The target was a bacterial molybdopterin cofactor biosynthesis MoaD-related C-terminal domain-containing protein.

Its sequence, possibly a single domain: MCYQSEEVHAIPLWLLREYLKDLGGTADDEHTVVGEGWTAKLIQLRPKEVGSLRVGQVKVAFSGRSEAISQLRTQFHKKTIRAGA

The starting nanobody, numbered sequentially rather than by an antibody scheme: EVQLVESGGGVVQPGGSLRLSCAASGFTISKFSLYWYRQAAGIERELIASIYPNGDAFYVKSVKGRFTISRDNSENTMYLQMNSLRAEDTGLYYCAKPPVSDDDDYYYYSDDYKYWGQGTLVTVSS

Modelled complex:
């Protein structure tokens, strides 16, 4: 019944939150967005070091109905491709 | 050079109000997450409010409903409106931003990369 999946992005946490809000979510706190049939938790990860650079990483953990998450992730992917290219 | 200058602190009675300012130079405030922290004597700095480029604002429980973070992009200045002040709000108040970078690769939410102002003192006493 409850489906869980996760993704990791090199996109700022606040922007991922904005994308999820654009797709019908409500953010009651800084790190959780809730929509129809889904919850997404935003987790700031330790940066990945590449030489002298530090690359920020944010995990998005989805939970809820499989169909809702599938539809959400399709639209979310379109947003993250445009931001992250 | 990135600079943050806090002002507006002072002595106020319990129940009173103050508005703190954080004047920024060397960067455009609308592009970054910005934070207010406070530090009481003998305690580590604590995050109390945050504001994000899209206008989202978040608060810790102890100030939620009493404090409001905002910014004026034309003045390149962030504000903290503090209402219903209590003795436990006494402390040194700092604004902060993540590091300036030409790259999108920097980590935005690490204390290791924050710039700080010098702080402005708020004293709540009768």
């Amino acid at each position: 019944m409850c489906y869980q999946s996760e993704e990791v992005h090199a996109i700022p946490l606040w922007l991922l939150r904005e994308y999820l809000k654009d797709l019908g979510g409500t953010a009651d706190d800084e790190h959780t967005v809730v929509g129809e049939g889904w919850t997404a938790k935003l987790i700031q990860l330790r940066p990945k070091e590449v030489g002298s650079l530090r690359v920020g990483q944010v995990k998005v953990a989805f939970s809820g109905r499989s169909e809702a998450i599938s539809q959400l992730r399709t639209q979310f992917h379109k947003k993250t491709i445009r931001a992250g290219a | 050079e990135v600079q943050l200058v806090e002002s507006g602190g002072g002595v106020v009675q319990p129940g009173g109000s103050l508005r703190l300012s954080c004047a920024a130079s060397g960067f455009t405030i609308s592009k970054f997450s910005l934070y207010w922290y406070r530090q009481a004597a003998g305690i580590e700095r604590e995050l109390i409010a945050s504001i994000y480029p899209n206008g989202d604002a978040f608060y810790v429980k102890s100030v939620k409903g009493r404090f409001t973070i905002s910014r004026d992009n034309s003045e390149n200045t962030m504000y903290l409106q503090m209402n219903s002040l209590r003795a436990e709000d006494t402390g040194l108040y700092y604004c902060a931003k993540p590091p300036v970078s030409d790259d999108d690769d920097y980590y935005y939410y690490s204390d290791d990369y924050k710039y700080w102002g010098q702080g402005t003192l708020v004293t709540v006493s009768s």

Nothing here was measured at the bench: the structures and the effects on binding were all computed predictions.

The first design, D56E+D102Y+Y107F, was predicted to bind more weakly than the starting nanobody, our initial reference. In that reference, Asp56 of CDR2 formed salt bridges with the target's Arg17 and Lys21, close to the like charge of its Glu18. In CDR3, Tyr107 rested against target Gly56, and Asp102 had no lasting partner. The variant could not be placed reliably, leaving the cause unclear.

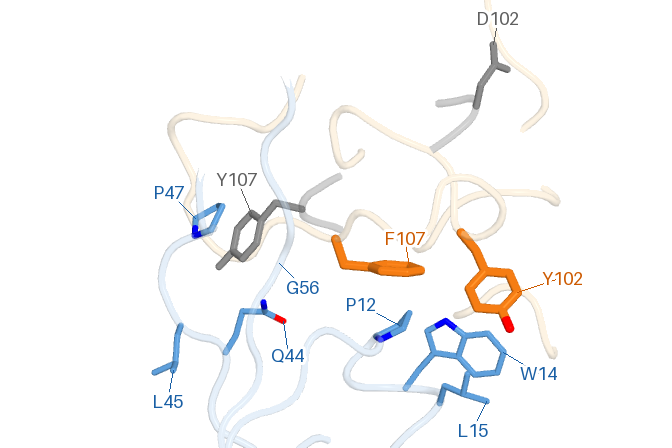
Y107F and D102Y, with old side chains gray and new ones orange, near target residues in blue, including Pro12, Leu15, Gln44 and Gly56. Only one of the repeated predictions is pictured each time, with dashes for its possible hydrogen bonds; a bond that most other predictions lack is treated as absent in the text.

P53W, on its own, was predicted to weaken binding greatly. The binder's Pro53 had lain against the target's Trp14, and with tryptophan there no dependable complex emerged. A large indole probably did not fit where the compact proline ring had sat, and CDR2 may also have missed proline's rigidity.

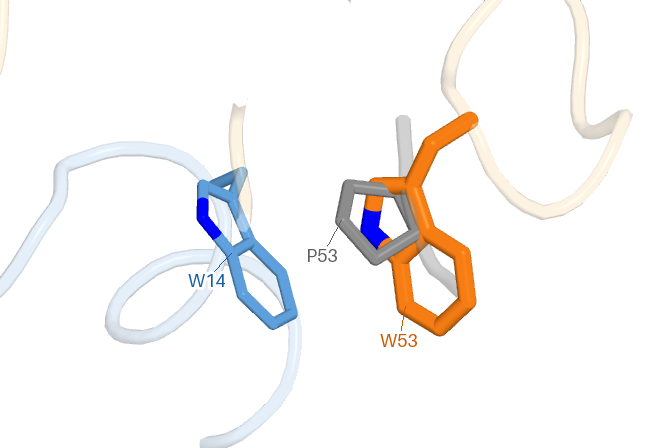
P53W beside the target's Trp14.

For Y52P+F58I+D103F+Y107F, the predicted effect was strongly negative. The binder's Tyr52 had packed against target Trp14, Arg17 and Glu30, hydrogen bonding to that glutamate, while its Phe58 covered target Arg17, Asp29 and Glu30. Asp103 in CDR3 had only grazed target Leu53. Removing both CDR2 rings could explain why no clear binding mode remained, although the four substitutions were not separated.

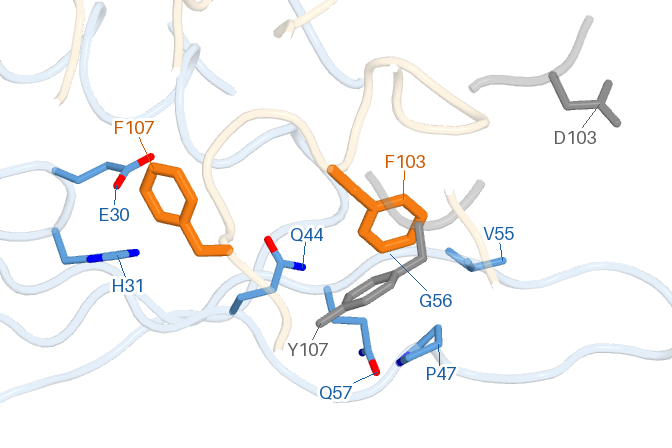
Y107F and D103F laid onto the reference pose, near target Gln44, Pro47, Val55 and Gly56.

With P53H, the nanobody was predicted to bind much more weakly. Proline's contact with target Trp14 again gave way to an uncertain pose. Histidine is smaller and more polar than tryptophan, so the two results together suggested a need for proline's particular shape or backbone constraint.

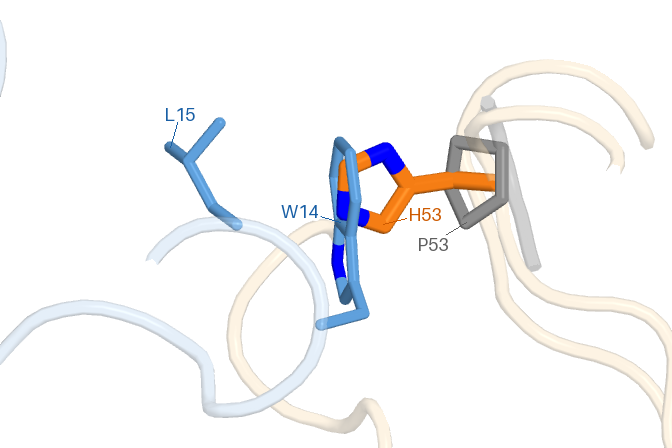
P53H overlaid on the reference pose, beside target Trp14 and Leu15.

V100Y+D102Y+Y108V was predicted to strengthen binding, and it became the reference. None of these CDR3 positions had held a steady contact before. Now, in a shifted pose, Tyr100 met the target's Pro12, Tyr102 lay against its Pro12 and Leu15, and Val108 brushed its Leu53 and Arg54. The binder's Tyr107 also reached target Ala10 and hydrogen bonded to target Gln44, where the binder's Tyr109 traded packing for a hydrogen bond. Covering nonpolar surface with aromatic rings plausibly helped, but the credit belonged to the set.

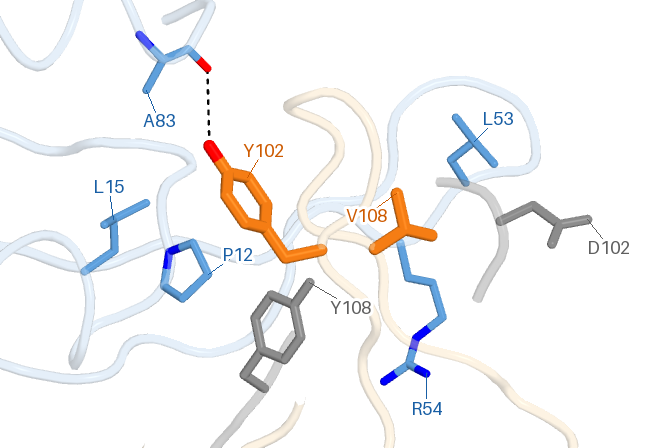
Y108V and D102Y, with the old binder laid onto the new pose, near target Pro12, Leu15, Leu53 and Arg54.

Next came S50N+N54K+Y102V+Y107M, with a large negative predicted effect. In the reference, binder Ser50 lightly touched target Glu30, and binder Asn54 leaned on target Trp14 while hydrogen bonding to Glu18. The binder's Tyr107 spanned target Ala10, Ile11, Pro12 and Gly56, with a backbone hydrogen bond to that glycine. The variant had no trustworthy pose. Losing the rings at 102 and 107 may have cost too much packing, whatever attraction lysine offered target Glu18.

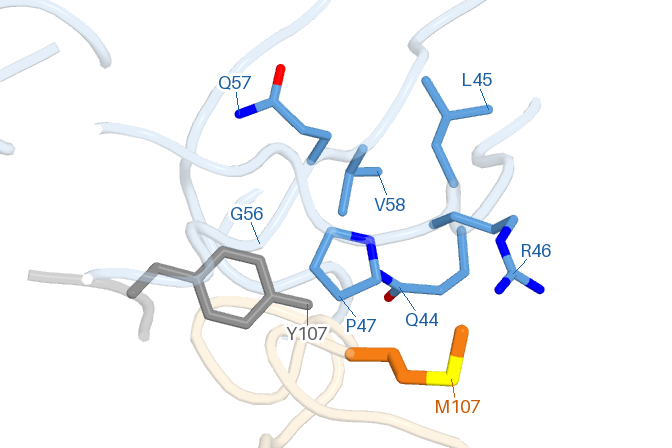
Y107M superimposed on the reference pose, near target Gln44, Pro47, Gly56 and Val58.

D56E+Y107F+S110P was predicted to bind more weakly. The binder's Glu56 kept the salt bridges to target Arg17 and Lys21 and added packing against both. However, the pose shifted, and Phe107 retained only its packing on target Gly56. Binder Tyr102 came off target Leu15, and binder Tyr109 off target Arg54. Ser110 in CDR3 had merely skimmed that arginine, and proline made no steady contact, but its restricted backbone may have distorted the loop.

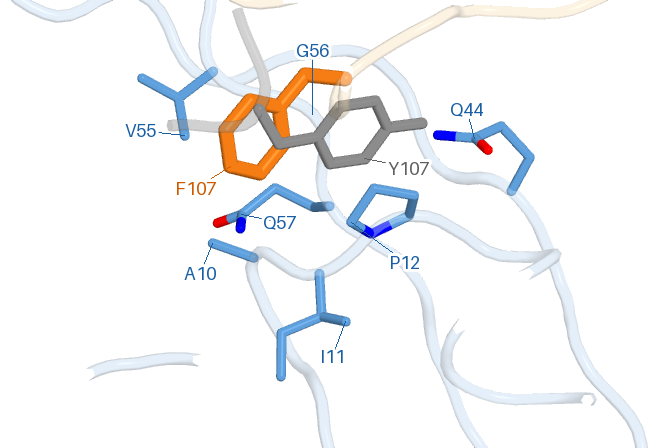
Y107F with target Ala10, Ile11, Pro12, Gln44 and Gly56.

P53V+D56I+D105S was predicted to weaken binding sharply. It removed the proline that met target Trp14, the charge that paired with target Arg17 and Lys21, and an aspartate that lay against target Ala83 and Gly84. No convincing arrangement was found. Isoleucine cannot form salt bridges, and position 53 had already proved sensitive, so either CDR2 substitution could have been responsible.

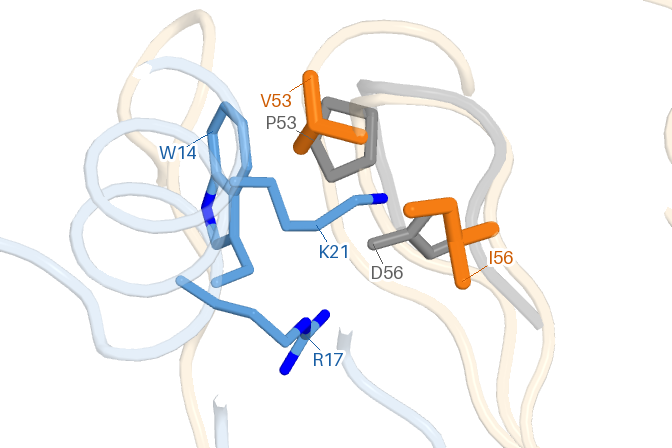
D56I and P53V placed on the reference pose, with target Trp14, Arg17 and Lys21.

F58Y added a single hydroxyl, and its predicted effect was strongly negative. Like phenylalanine, the tyrosine packed against target Arg17, Asp29 and Glu30; it also reached target Ala27 and hydrogen bonded to the arginine. Meanwhile, the binder's Asp56 lost its salt bridge to that same arginine. The hydroxyl may therefore have gained a hydrogen bond at the price of a more valuable charge pair.

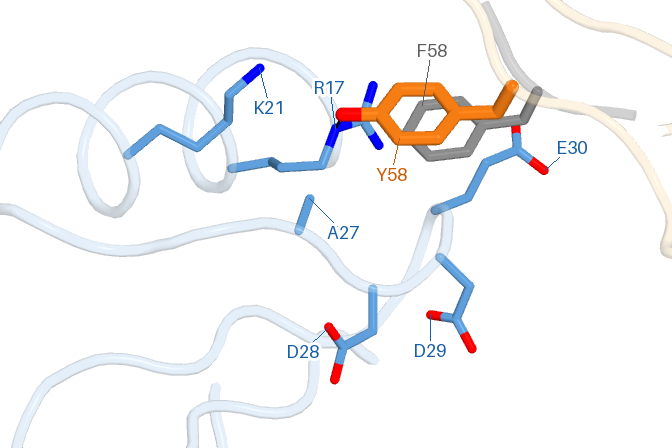
F58Y among target Arg17, Ala27, Asp29 and Glu30.

The design carrying Y52N was predicted to bind far more weakly. Binder Tyr52 had bridged the target's Trp14, Arg17 and Glu30, and without it the pose became unreliable. Asparagine can hydrogen bond, but it presumably lacked both the reach to that glutamate and the broad face of a ring.

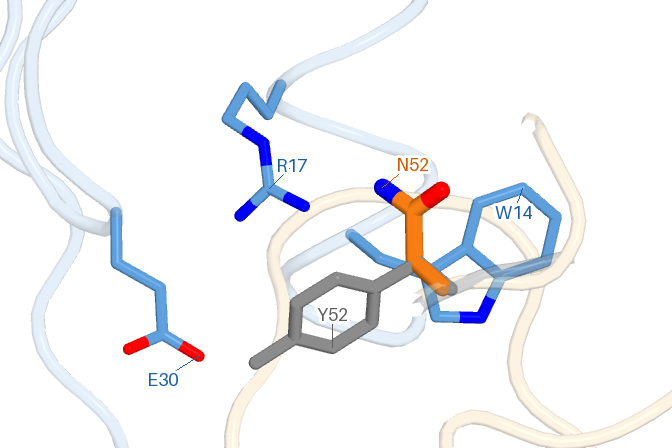
Y52N laid onto the reference pose, facing target Trp14, Arg17 and Glu30.

S33G+Y100W+Y102D+Y107D was predicted to weaken binding severely. Ser33 of CDR1 had made only glancing contact with target Trp14, whereas the replaced tyrosines had gathered around target Pro12. The model settled on no clear complex. Putting aspartates against this largely nonpolar patch seemed the likeliest problem, since burying an unpaired charge is costly.

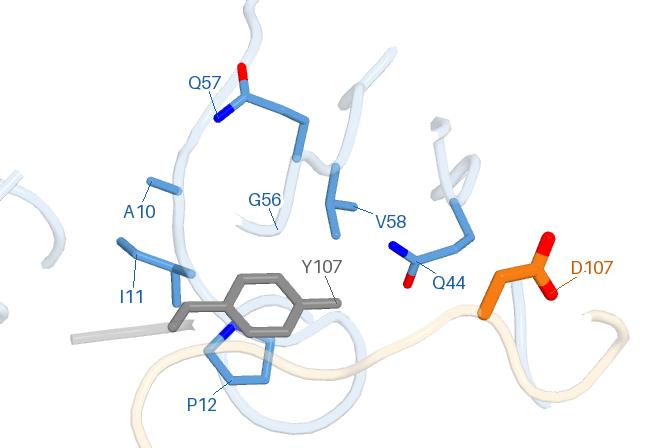
Y107D overlaid on the reference pose, by target Ala10, Ile11, Pro12 and Gly56.

The predicted effect of P53Y+N54Y+Y107Q+S110Y was also negative and large. Bulky rings replaced the small binder residues that had fitted against target Trp14, and glutamine replaced the ring lying between target Pro12 and Gly56. With no credible pose to inspect, crowding in CDR2 and lost packing in CDR3 both remained possible explanations.

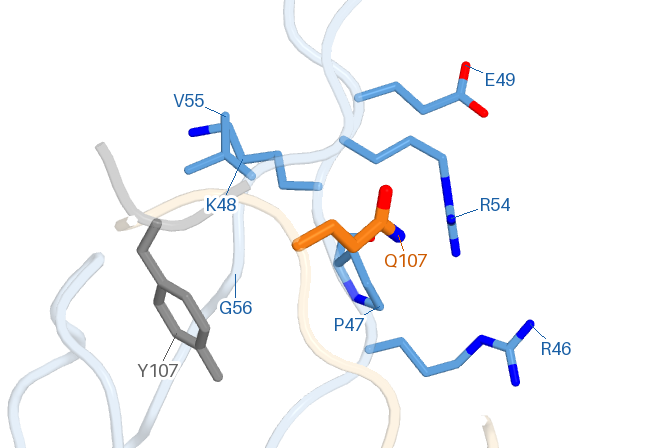
Y107Q set onto the reference pose, near target Pro47, Arg54, Val55 and Gly56.

D56E+S101Y+D105G+Y107F was predicted to bind more tightly, and all four substitutions passed into the reference. Binder Glu56 preserved the salt bridges to target Arg17 and Lys21, and its longer chain packed against the arginine. Phe107 gave up the hydrogen bond to target Gln44, but kept tyrosine's other contacts and added target Val58. Tyr101 found no stable partner, and Gly105 only brushed target Ala83. D56E and Y107F had appeared together in two designs predicted to bind more weakly, so their value apparently depended on the surrounding loop sequence.

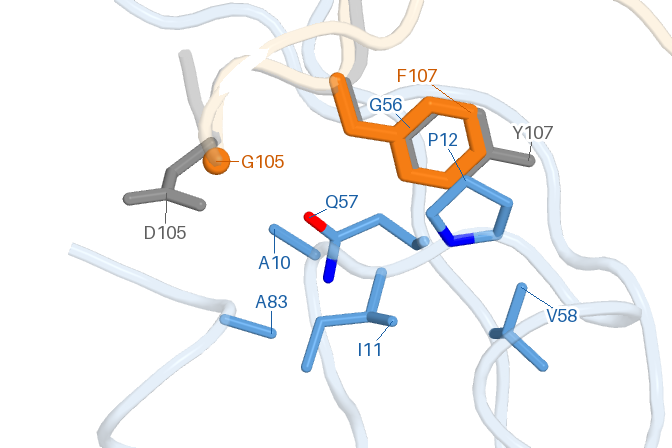
Y107F and D105G with target Ala10, Pro12, Gly56, Val58 and Ala83.

Against this reference, F58E+Y102L+V108Q was predicted to weaken binding greatly. Binder Phe58 had sat against the target's Asp29 and Glu30, which would probably repel a glutamate. Binder Tyr102 had covered target Pro12 and Leu15, while Val108 had been peripheral. The variant's placement was too uncertain to apportion the loss.

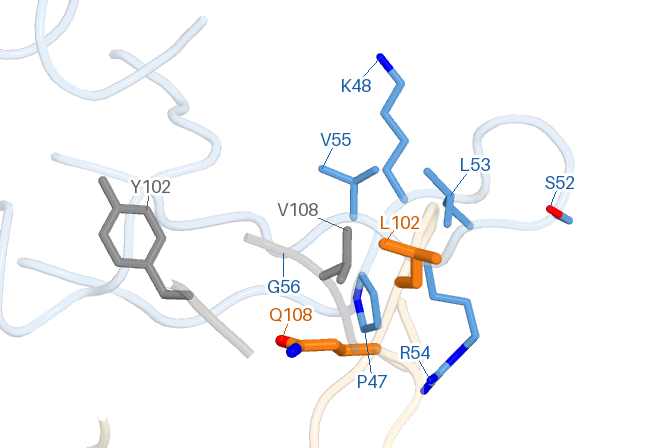
Y102L and V108Q superimposed on the reference pose, with target Leu53, Arg54, Val55 and Gly56.

With E56R+F58M+Y100H+D111S, the nanobody was predicted to bind much more weakly. Its Tyr100 and Asp111 had touched the target only lightly, but its Glu56 and Phe58 had both engaged target Arg17. No well-defined complex remained. An arginine facing the target's Arg17 and Lys21 would be expected to turn attraction into repulsion, perhaps compounded by losing the flat ring at 58.

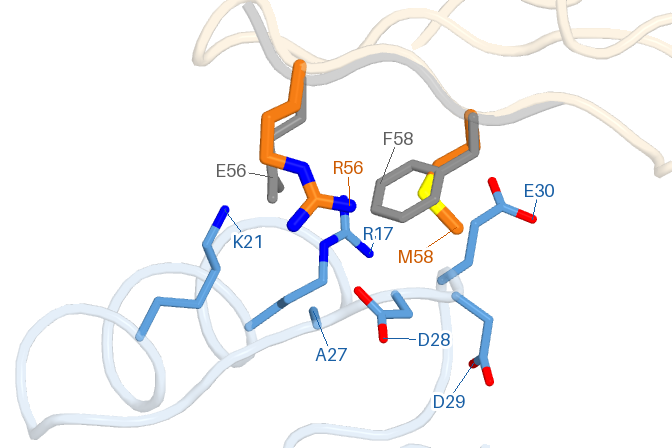
E56R and F58M laid onto the reference pose, near target Arg17, Lys21, Asp29 and Glu30.

For P98G, the predicted effect was positive, and this design became the reference. Neither proline nor glycine made steady contact with the target, so the effect appeared indirect. The binder's Tyr100 gained packing against target Gln44 and Gly56 and a hydrogen bond to the glutamine, while its Tyr109 lost its own bond to that glutamine and its packing on that glycine. Added flexibility near the base of CDR3 may have let the loop settle more favorably.

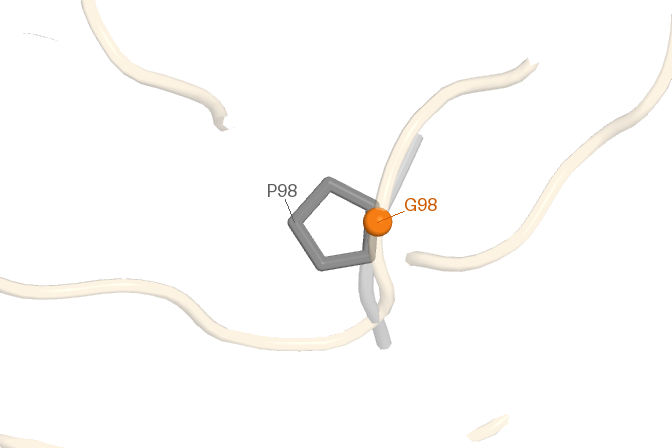
P98G, with no target residue near enough to be drawn.

D104G+Y106A+F107Y+V108Y was predicted to bind far more weakly. Binder Tyr106 had rested on target Leu53, whereas alanine only grazed target Ala10, and position 104 still had no steady contact. Yet Tyr107 regained the hydrogen bond to target Gln44, Tyr108 packed against target Leu53 and Val55, and binder Glu56 added packing on target Lys21. Losing Tyr106 may have mattered, but the contacts did not explain so large a drop.

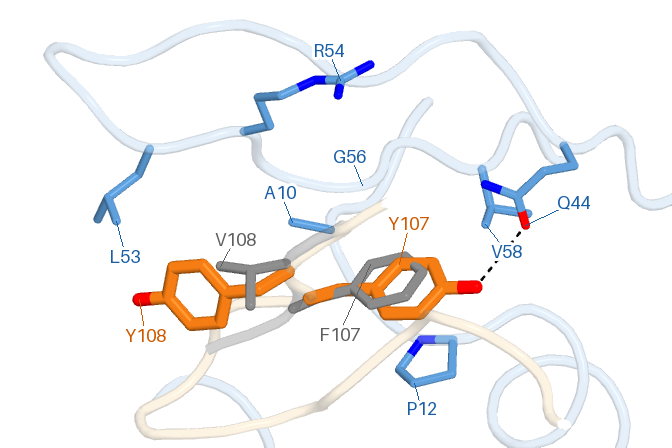
F107Y and V108Y near target Ala10, Pro12, Gln44, Leu53 and Gly56.

The best design overall was thus the one completed by P98G, carrying D56E+P98G+V100Y+S101Y+D102Y+D105G+Y107F+Y108V. It was predicted to bind far more tightly than the starting nanobody, with a confidently modelled interface.

Its sequence: EVQLVESGGGVVQPGGSLRLSCAASGFTISKFSLYWYRQAAGIERELIASIYPNGEAFYVKSVKGRFTISRDNSENTMYLQMNSLRAEDTGLYYCAKGPYYYDDGYFVYSDDYKYWGQGTLVTVSS

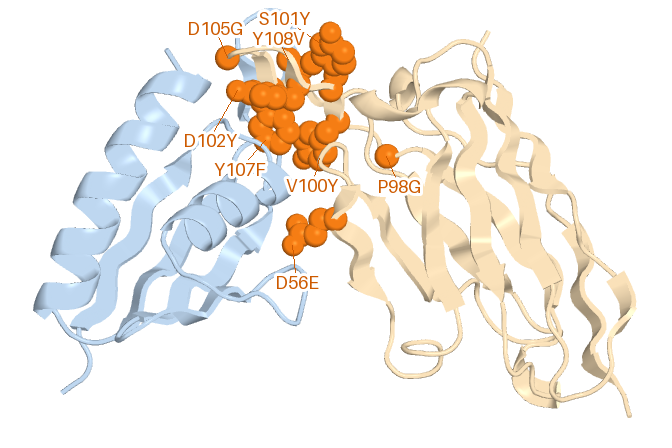
The whole final complex, with the target pale blue, the binder pale orange and side chains that differ from the start as orange spheres.

So what did this target want from a binder? In CDR2, the predictions favored keeping the original chemistry: tyrosine at 52 against target Trp14, Arg17 and Glu30, proline at 53 against that tryptophan, an acidic residue at 56 for target Arg17 and Lys21, and phenylalanine at 58. Single substitutions supported the choices at 52, 53 and 58 most directly. The small polar Ser50 and Asn54 supplied hydrogen bonds to target Glu30 and Glu18, respectively.

In CDR3, the predictions favored aromatic side chains on a loop with glycine at 98. The binder's Tyr100 met target Gln44, its Tyr102 covered target Pro12 and Leu15 and hydrogen bonded to the backbone of target Ala83, and its Tyr106 lay on target Leu53. Its Phe107 occupied the patch around target Ala10, Pro12 and Val58, and the backbones of binder Phe107 and Tyr109 paired with target Gly56 and Arg54. Evidence for these rings came from contacts and combined substitutions, so their individual worth was less certain.

The predictions argued against bulky residues at binder position 53, a short side chain at 52 and even an added hydroxyl at 58. More tentatively, they disfavored removing or reversing the charge at 56, replacing the rings at 102, 106 or 107 with nonaromatic side chains, and placing proline at 110.